Nanobody substitutions at a helical site on prephenate dehydrogenase

A glutamate, with a charged side chain able to accept several hydrogen bonds, sits among the hydrophobic residues of a largely helical site on prephenate dehydrogenase from Celerinatantimonas. The binder facing it is a 117-residue nanobody. All structures and binding changes described here are computational predictions, not experimental observations.

Target sequence: MNQEKVIEQLKINIKAIYHKAVDADKVISAQQADGLGQFDKIFVNDSPFSTEADHFLPYVEELANDLLRLQQCEDEQDFKKVLETLVVKIELAHKTLASFKQLLG

Starting nanobody sequence: QVQLVESGGGLVQPGGSLRLSCAASRSISSSRMMGWYRQAPGKERESVASHIGEYYIKYADSVKGRFTISRDNAKNTVYLQMNSLKPEDTAVYYCTTFDFETMEASWGQGTQVTVSS

The predicted pose of the binder on its target:
Amino acid sequence: MNQEKVIEQLKINIKAIYHKAVDADKVISAQQADGLGQFDKIFVNDSPFSTEADHFLPYVEELANDLLRLQQCEDEQDFKKVLETLVVKIELAHKTLASFKQLLG
Amino acid sequence: QVQLVESGGGLVQPGGSLRLSCAASRSISSSRMMGWYRQAPGKERESVASHIGEYYIKYADSVKGRFTISRDNAKNTVYLQMNSLKPEDTAVYYCTTFDFETMEASWGQGTQVTVSS
């Protein structure tokens, strides 16, 4: 496994998620100010994220921390373990942000 | 490279207050995550407070209601106001940033906070 290439792809993905999360969180904050948003948590049930928040950006912080942890792995098995969880989180974040955008029309 | 310099640590009695500052060497963009971590002897480094973009501030449960993070973009500085300090707040406090455009993290050297009679 080419770790440098994998890390670069993760950076691309997390950066894209970040930008989408910024846009989504602006909408969520505006809805909450108008008394319209009723989200307690972005992920209501069992998720791979440790974070529980009503905005996307705290979850992006978790992704960033996982990426930094991944870059510090010295053992290939540890790298693969951290990577597998991080990929699942990234896929869920992409899917959820896409669904959120579609819901807004 | 963003350089971060913490200041404002020291010795304080329980119930006292300190204000930590973190000066950045370059303009802090709104796309940057800014935060404070702390590490007590023999313990892992833990998140204390984070300022994420324009809209979100996150605190560790152990400091909610006592600590307040803020930023002054004109001065490229992040602050941590620490009130009602307890002995368990004793630690080295680190300022950190993560820039989502460069995908790079930066850490300060840390400032010691000691809460003792």

Residues are numbered sequentially along each chain, without an antibody numbering scheme. Each design modifies the running best, initially the starting nanobody, and is compared with it.

The first design carries Phe100Val in CDR3, and predicted binding is greatly reduced. The phenylalanine lies against target Tyr18, Val60 and Ala64, whereas valine reaches only Tyr18. A short side chain that branches close to the backbone may fit this position poorly. The substitution is discarded.

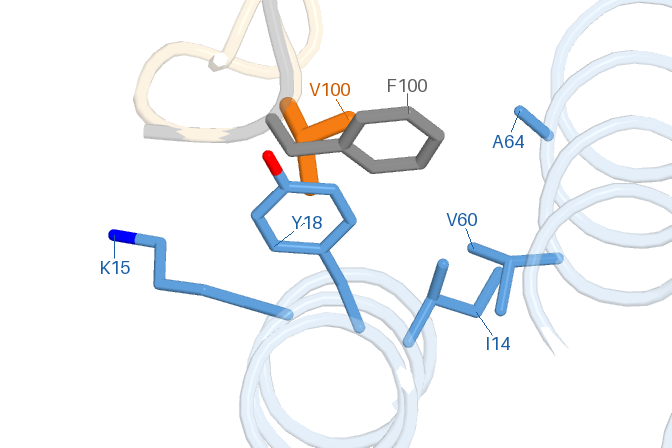
Phe100Val beside target Tyr18, Val60 and Ala64, with the old side chain gray, the new one orange and target residues blue. Throughout, dashed lines are the polar contacts of just the one model drawn; the text goes by what most predictions agree on, which may be fewer bonds.

With Tyr56Gln in CDR2 and Phe98Lys in CDR3, predicted affinity decreases. Binder residue 56 trades packing on target Pro58 for a hydrogen bond to target His55. Residue 98 leaves target Ala64 and Leu68 and hydrogen bonds to Asn65. The new polar contacts may not repay the lost hydrophobic ones, although neither substitution can be blamed individually. Neither is kept.

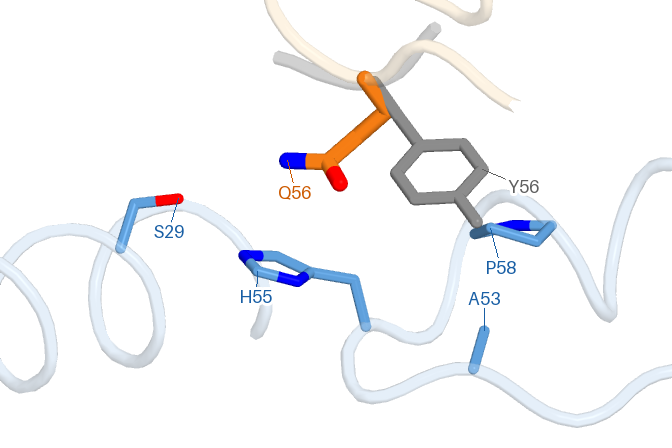
Tyr56Gln with target His55 and Pro58.

Combining Ile52Met in CDR2 with Phe100Val and Ala105Pro in CDR3 reduces predicted binding. Binder Met52 touches target Pro58 in place of Leu57, while Pro105 preserves the contact with target Leu68. Binder Val100 again misses target Val60 and Ala64 and, given its effect alone, is a likely contributor. The starting nanobody remains the running best.

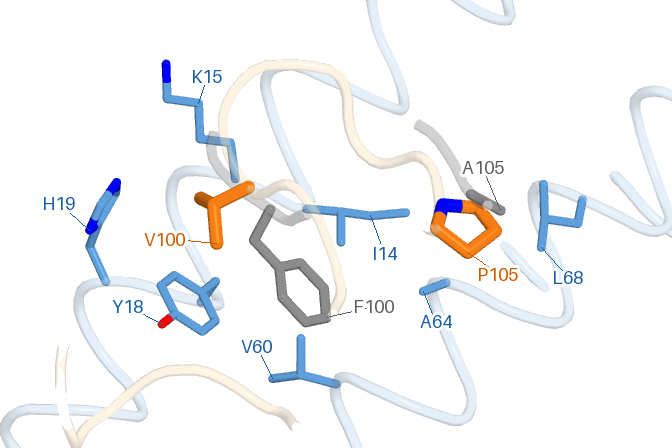
Phe100Val and Ala105Pro with target Lys15, Tyr18, Val60, Ala64 and Leu68.

The next design pairs Ser31Arg in CDR1 with Ala105Ser, and predicted binding is essentially unchanged. Binder Arg31 still rests on target Tyr18 but lacks the earlier backbone hydrogen bond, and Ser105 only grazes target Leu68. A new salt bridge between binder Lys58 and target Glu62 may offset these losses. The pair is not adopted.

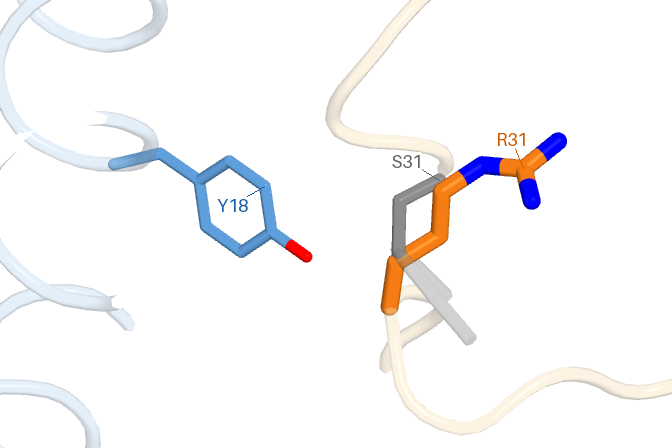
Ser31Arg beside target Tyr18.

Ile52Val together with Glu101Ile in CDR3 leaves predicted affinity about the same. The smaller binder Val52 stays on target Glu61 but loses Leu57. Binder residue 101 gives up its salt bridge to target Lys15 and its hydrogen bond to His19, keeping only the backbone bond to Lys15. These polar contacts may be worth little because water competes for them. The running best stands.

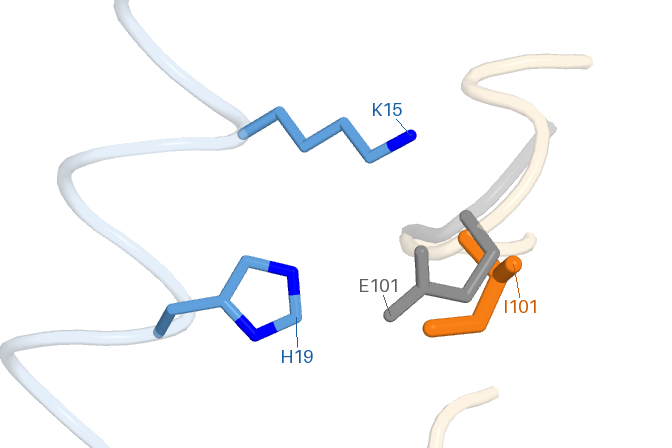
Glu101Ile with target Lys15 and His19.

For Ile52Leu, Tyr56Thr and the CDR3 substitution Met103Gln, predicted binding is effectively unchanged. Contact with target Leu57 passes from binder residue 52 to Thr56. Binder Gln103 loses the methionine's packing on target Ile14 but hydrogen bonds to the backbone of Lys11. Gains and losses appear to balance, and none of the substitutions is retained.

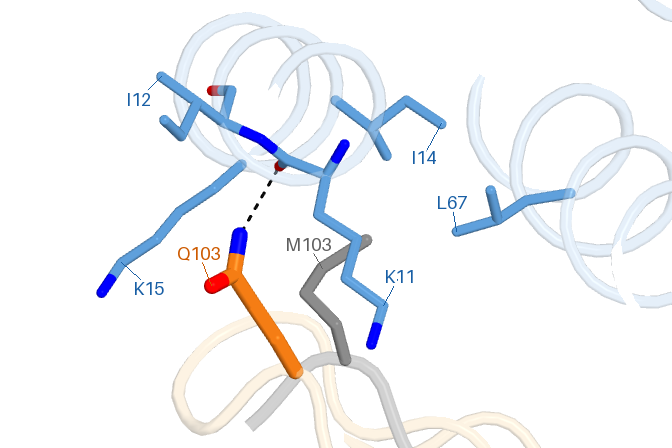
Met103Gln with target Lys11, Ile14 and Lys15.

When Tyr56Ser is paired with Ala105Asp, predicted affinity increases. The tyrosine packs only on target Pro58, whereas serine contacts both Leu57 and Pro58 and donates a hydrogen bond to Glu61. Binder Asp105 stays against target Leu68. Elsewhere, binder Met33 gains target Ala64 and Asn65, and framework Tyr37 gains Leu68. A small hydroxyl side chain may let CDR2 settle closer, though the pair's effects are not separated. This design becomes the running best.

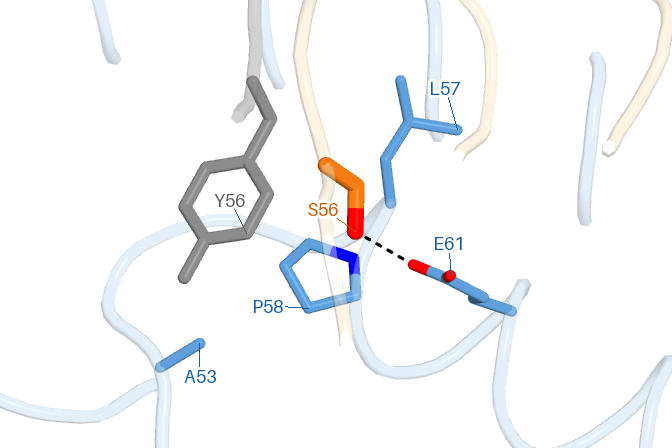
Tyr56Ser with target Leu57, Pro58 and Glu61.

Phe100Met is introduced on that background, and predicted binding is improved. In the running best the phenylalanine touches target Ile14, Tyr18, Val60 and Ala64, yet methionine touches only Tyr18, so the contacts do not explain the gain. A long, flexible chain may fit more easily than either a rigid ring or a short, branched valine. Binder Met100 is carried forward.

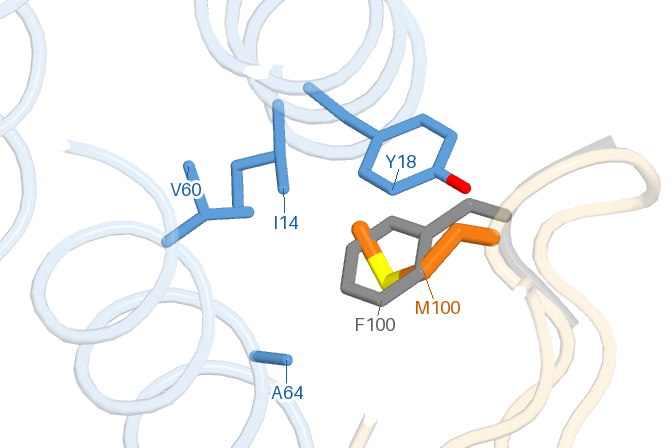
Phe100Met with target Ile14, Tyr18, Val60 and Ala64.

The following design combines Met33Pro in CDR1 with Ile52Leu, and predicted affinity decreases sharply. Before the change, binder Met33 lies across target Glu61, Ala64 and Asn65, and Ile52 meets Leu57 and Glu61. The variant cannot be placed reliably on the target, so its contacts are unknown. Both substitutions are dropped.

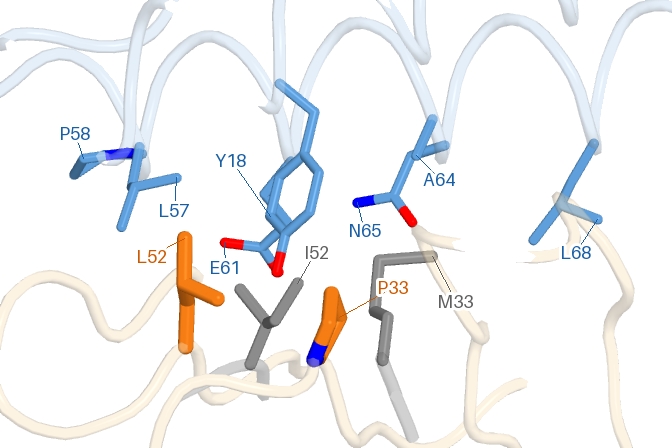
Met33Pro and Ile52Leu with target Leu57, Glu61, Ala64 and Asn65.

With Met33Pro alone, predicted binding is greatly reduced, and again no dependable binding arrangement emerges. Proline is therefore sufficient for a loss like the preceding one. It lacks methionine's reach, has no backbone amide hydrogen and restricts the chain, which could both strip packing from the target helix and distort the end of CDR1. Binder Met33 stays.

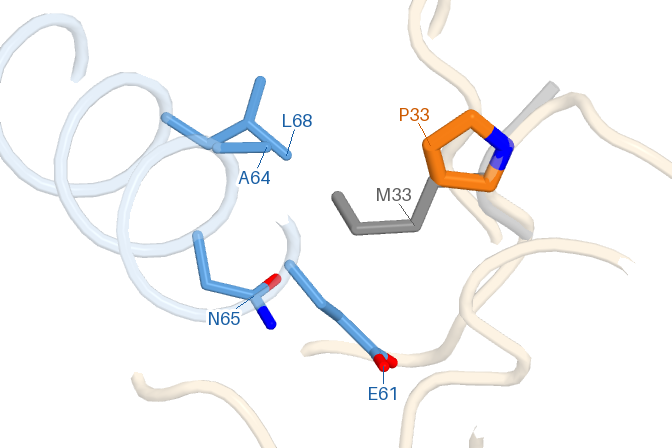
Met33Pro, laid onto the earlier design's pose, with target Glu61, Ala64, Asn65 and Leu68.

Phe98Trp brings a large decrease in predicted affinity. Tryptophan covers the same target residues as phenylalanine: Ala64, Leu67 and Leu68. In CDR2, however, binder His51 loses its backbone hydrogen bond to target Glu61, Ile52 leaves target Leu57, and Lys58 loses its bond to the backbone of target Pro58. The larger ring may shift the nanobody enough to loosen that loop, and it is not kept.

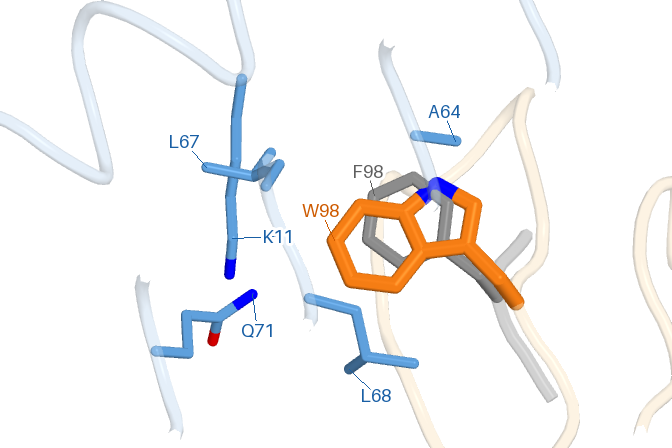
Phe98Trp with target Ala64, Leu67 and Leu68.

Met33Arg and Met100Leu are tested together, and predicted binding is strongly reduced. Binder Arg33 forms a salt bridge with target Glu61 but gives up Ala64 and Asn65, while Leu100 adds target Val60 to its Tyr18 contact. Hydrogen bonds from binder Ser50 to target Asn65 and from binder His51 to target Glu61 disappear. Arginine may disrupt more than its salt bridge repays, but leucine could also contribute. The running best is retained.

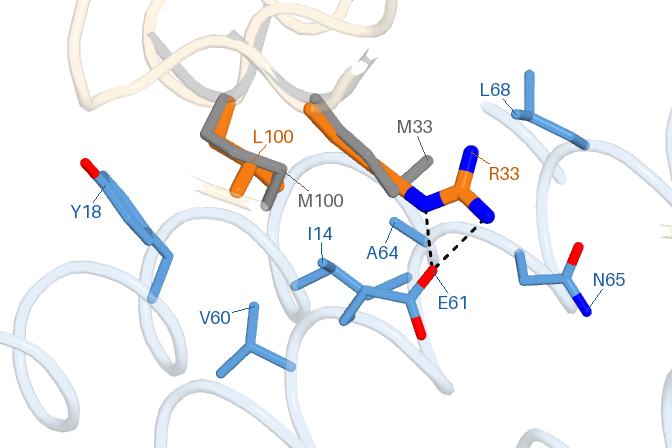
Met33Arg and Met100Leu with target Tyr18, Val60, Glu61, Ala64 and Asn65.

After Ser50Val and Ile52Thr, both in CDR2, predicted affinity decreases. Valine has no hydroxyl to maintain the serine's hydrogen bonds to target Glu61 and Asn65. Threonine supplies a bond to Glu61 but loses target Leu57, and the backbone bond from binder His51 to target Glu61 also goes. The pair probably weakens both polar and hydrophobic contact, and it is set aside.

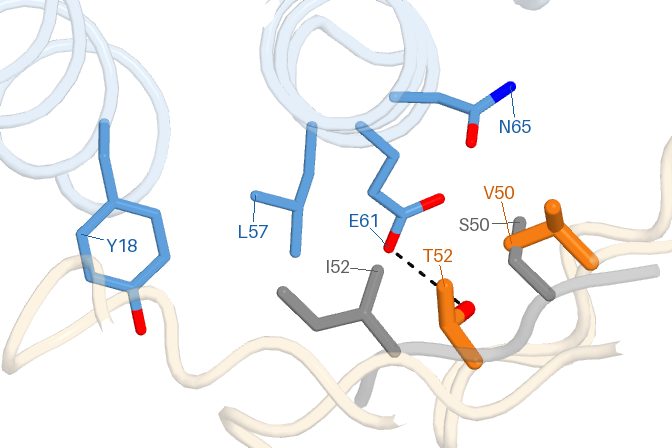
Ser50Val and Ile52Thr with target Leu57, Glu61 and Asn65.

In a design carrying Met33Phe, Ile52Leu and Phe98Ile, predicted binding is improved. Binder Phe33 keeps target Glu61, Ala64 and Asn65 and extends to Leu68. Binder Leu52 adds target Tyr18 and Val60 to Leu57 and Glu61. The smaller Ile98 releases target Leu67 but holds Ala64 and Leu68, perhaps making room for the new ring. The gain belongs to the combination, which becomes the running best.

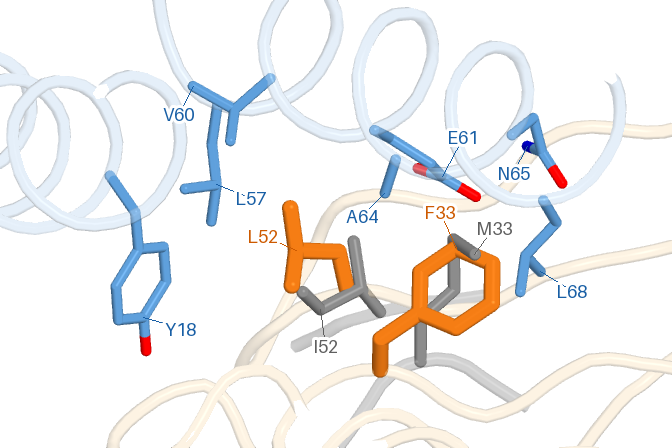
Met33Phe and Ile52Leu with target Tyr18, Leu57, Val60, Glu61, Ala64, Asn65 and Leu68.

Phe33Asn reduces predicted binding. Asparagine replaces the ring's broad packing, from target Glu61 to Leu68, with a hydrogen bond to Asn65, and binder Leu52 withdraws from target Tyr18 and Val60. This suggests that hydrophobic coverage matters more here than a polar bond. Binder Phe33 is retained.

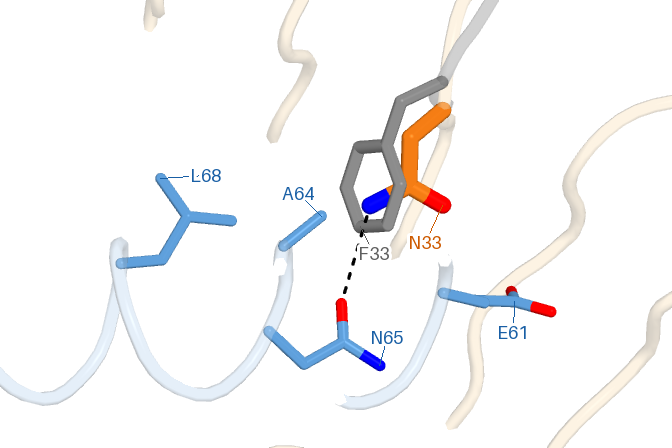
Phe33Asn with target Glu61, Ala64, Asn65 and Leu68.

With Lys58Tyr in CDR2, predicted affinity is about the same. The lysine hydrogen bonds to target Thr51 and the backbone of Pro58, and packs on target Pro58, Glu61 and Glu62. Tyrosine keeps only the Glu61 packing and the backbone hydrogen bond to that residue. The lysine's other contacts apparently add little, but the running best stays as it is.

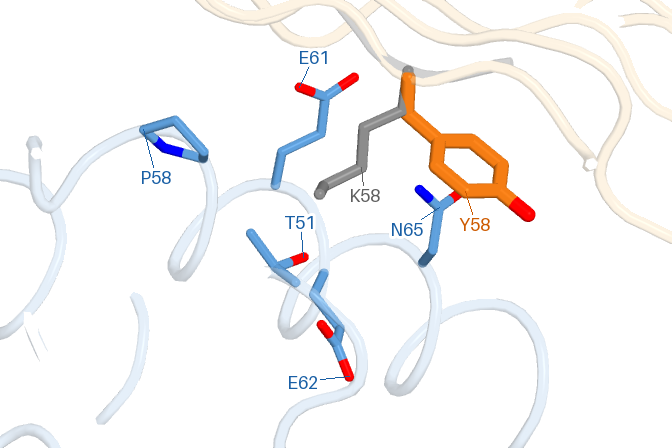
Lys58Tyr with target Thr51, Pro58, Glu61 and Glu62.

Ser56Thr leaves predicted binding essentially unchanged. Threonine preserves the hydrogen bond to target Glu61 and the contacts with Leu57 and Pro58. It adds packing on Glu61, while binder Tyr55 loses its hydrogen bond to target Asp25. Either small hydroxyl side chain seems to suit the position, and serine is kept.

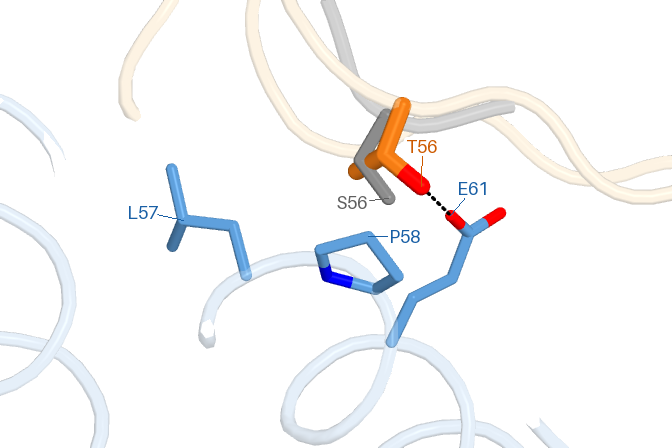
Ser56Thr with target Leu57, Pro58 and Glu61.

The best design overall carries Met33Phe, Ile52Leu, Tyr56Ser, Phe98Ile, Phe100Met and Ala105Asp. Its interface is modelled with confidence, and predicted binding is greatly improved over the starting nanobody.

Final nanobody sequence: QVQLVESGGGLVQPGGSLRLSCAASRSISSSRFMGWYRQAPGKERESVASHLGEYSIKYADSVKGRFTISRDNAKNTVYLQMNSLKPEDTAVYYCTTIDMETMEDSWGQGTQVTVSS

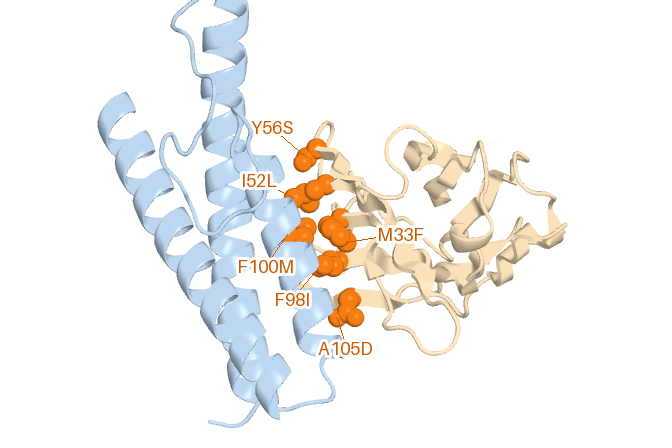
The final complex, with the target pale blue, the binder pale orange and side chains that differ from the start shown as orange spheres.

The predictions favor a binder that surrounds target Glu61 with neutral hydrogen bond donors and covers the nearby hydrophobic surface. Binder Ser50, serine or threonine at 56, and the backbones of residues 51 and 58 provide the polar contacts. A large hydrophobic residue at binder position 33 spans target Glu61 to Leu68. Phenylalanine there does best in combination with Leu52, which reaches target Tyr18, Leu57 and Val60, and Ile98, which rests on target Ala64 and Leu68. At binder position 100, facing target Tyr18, methionine is preferred. Binder positions 31, 58, 101, 103 and 105 appear more tolerant, though most were varied only in combination.

The predictions disfavor proline or asparagine at binder position 33, tryptophan at 98 and valine at 100, each of which is tested alone. Evidence from paired substitutions also counts, less firmly, against charged residues at 33 and 98 and against removing the Ser50 hydroxyl. Across this site, the predictions favor well-fitted hydrophobic side chains that leave the CDR2 hydrogen bonds to target Glu61 intact, rather than maximum bulk or extra salt bridges.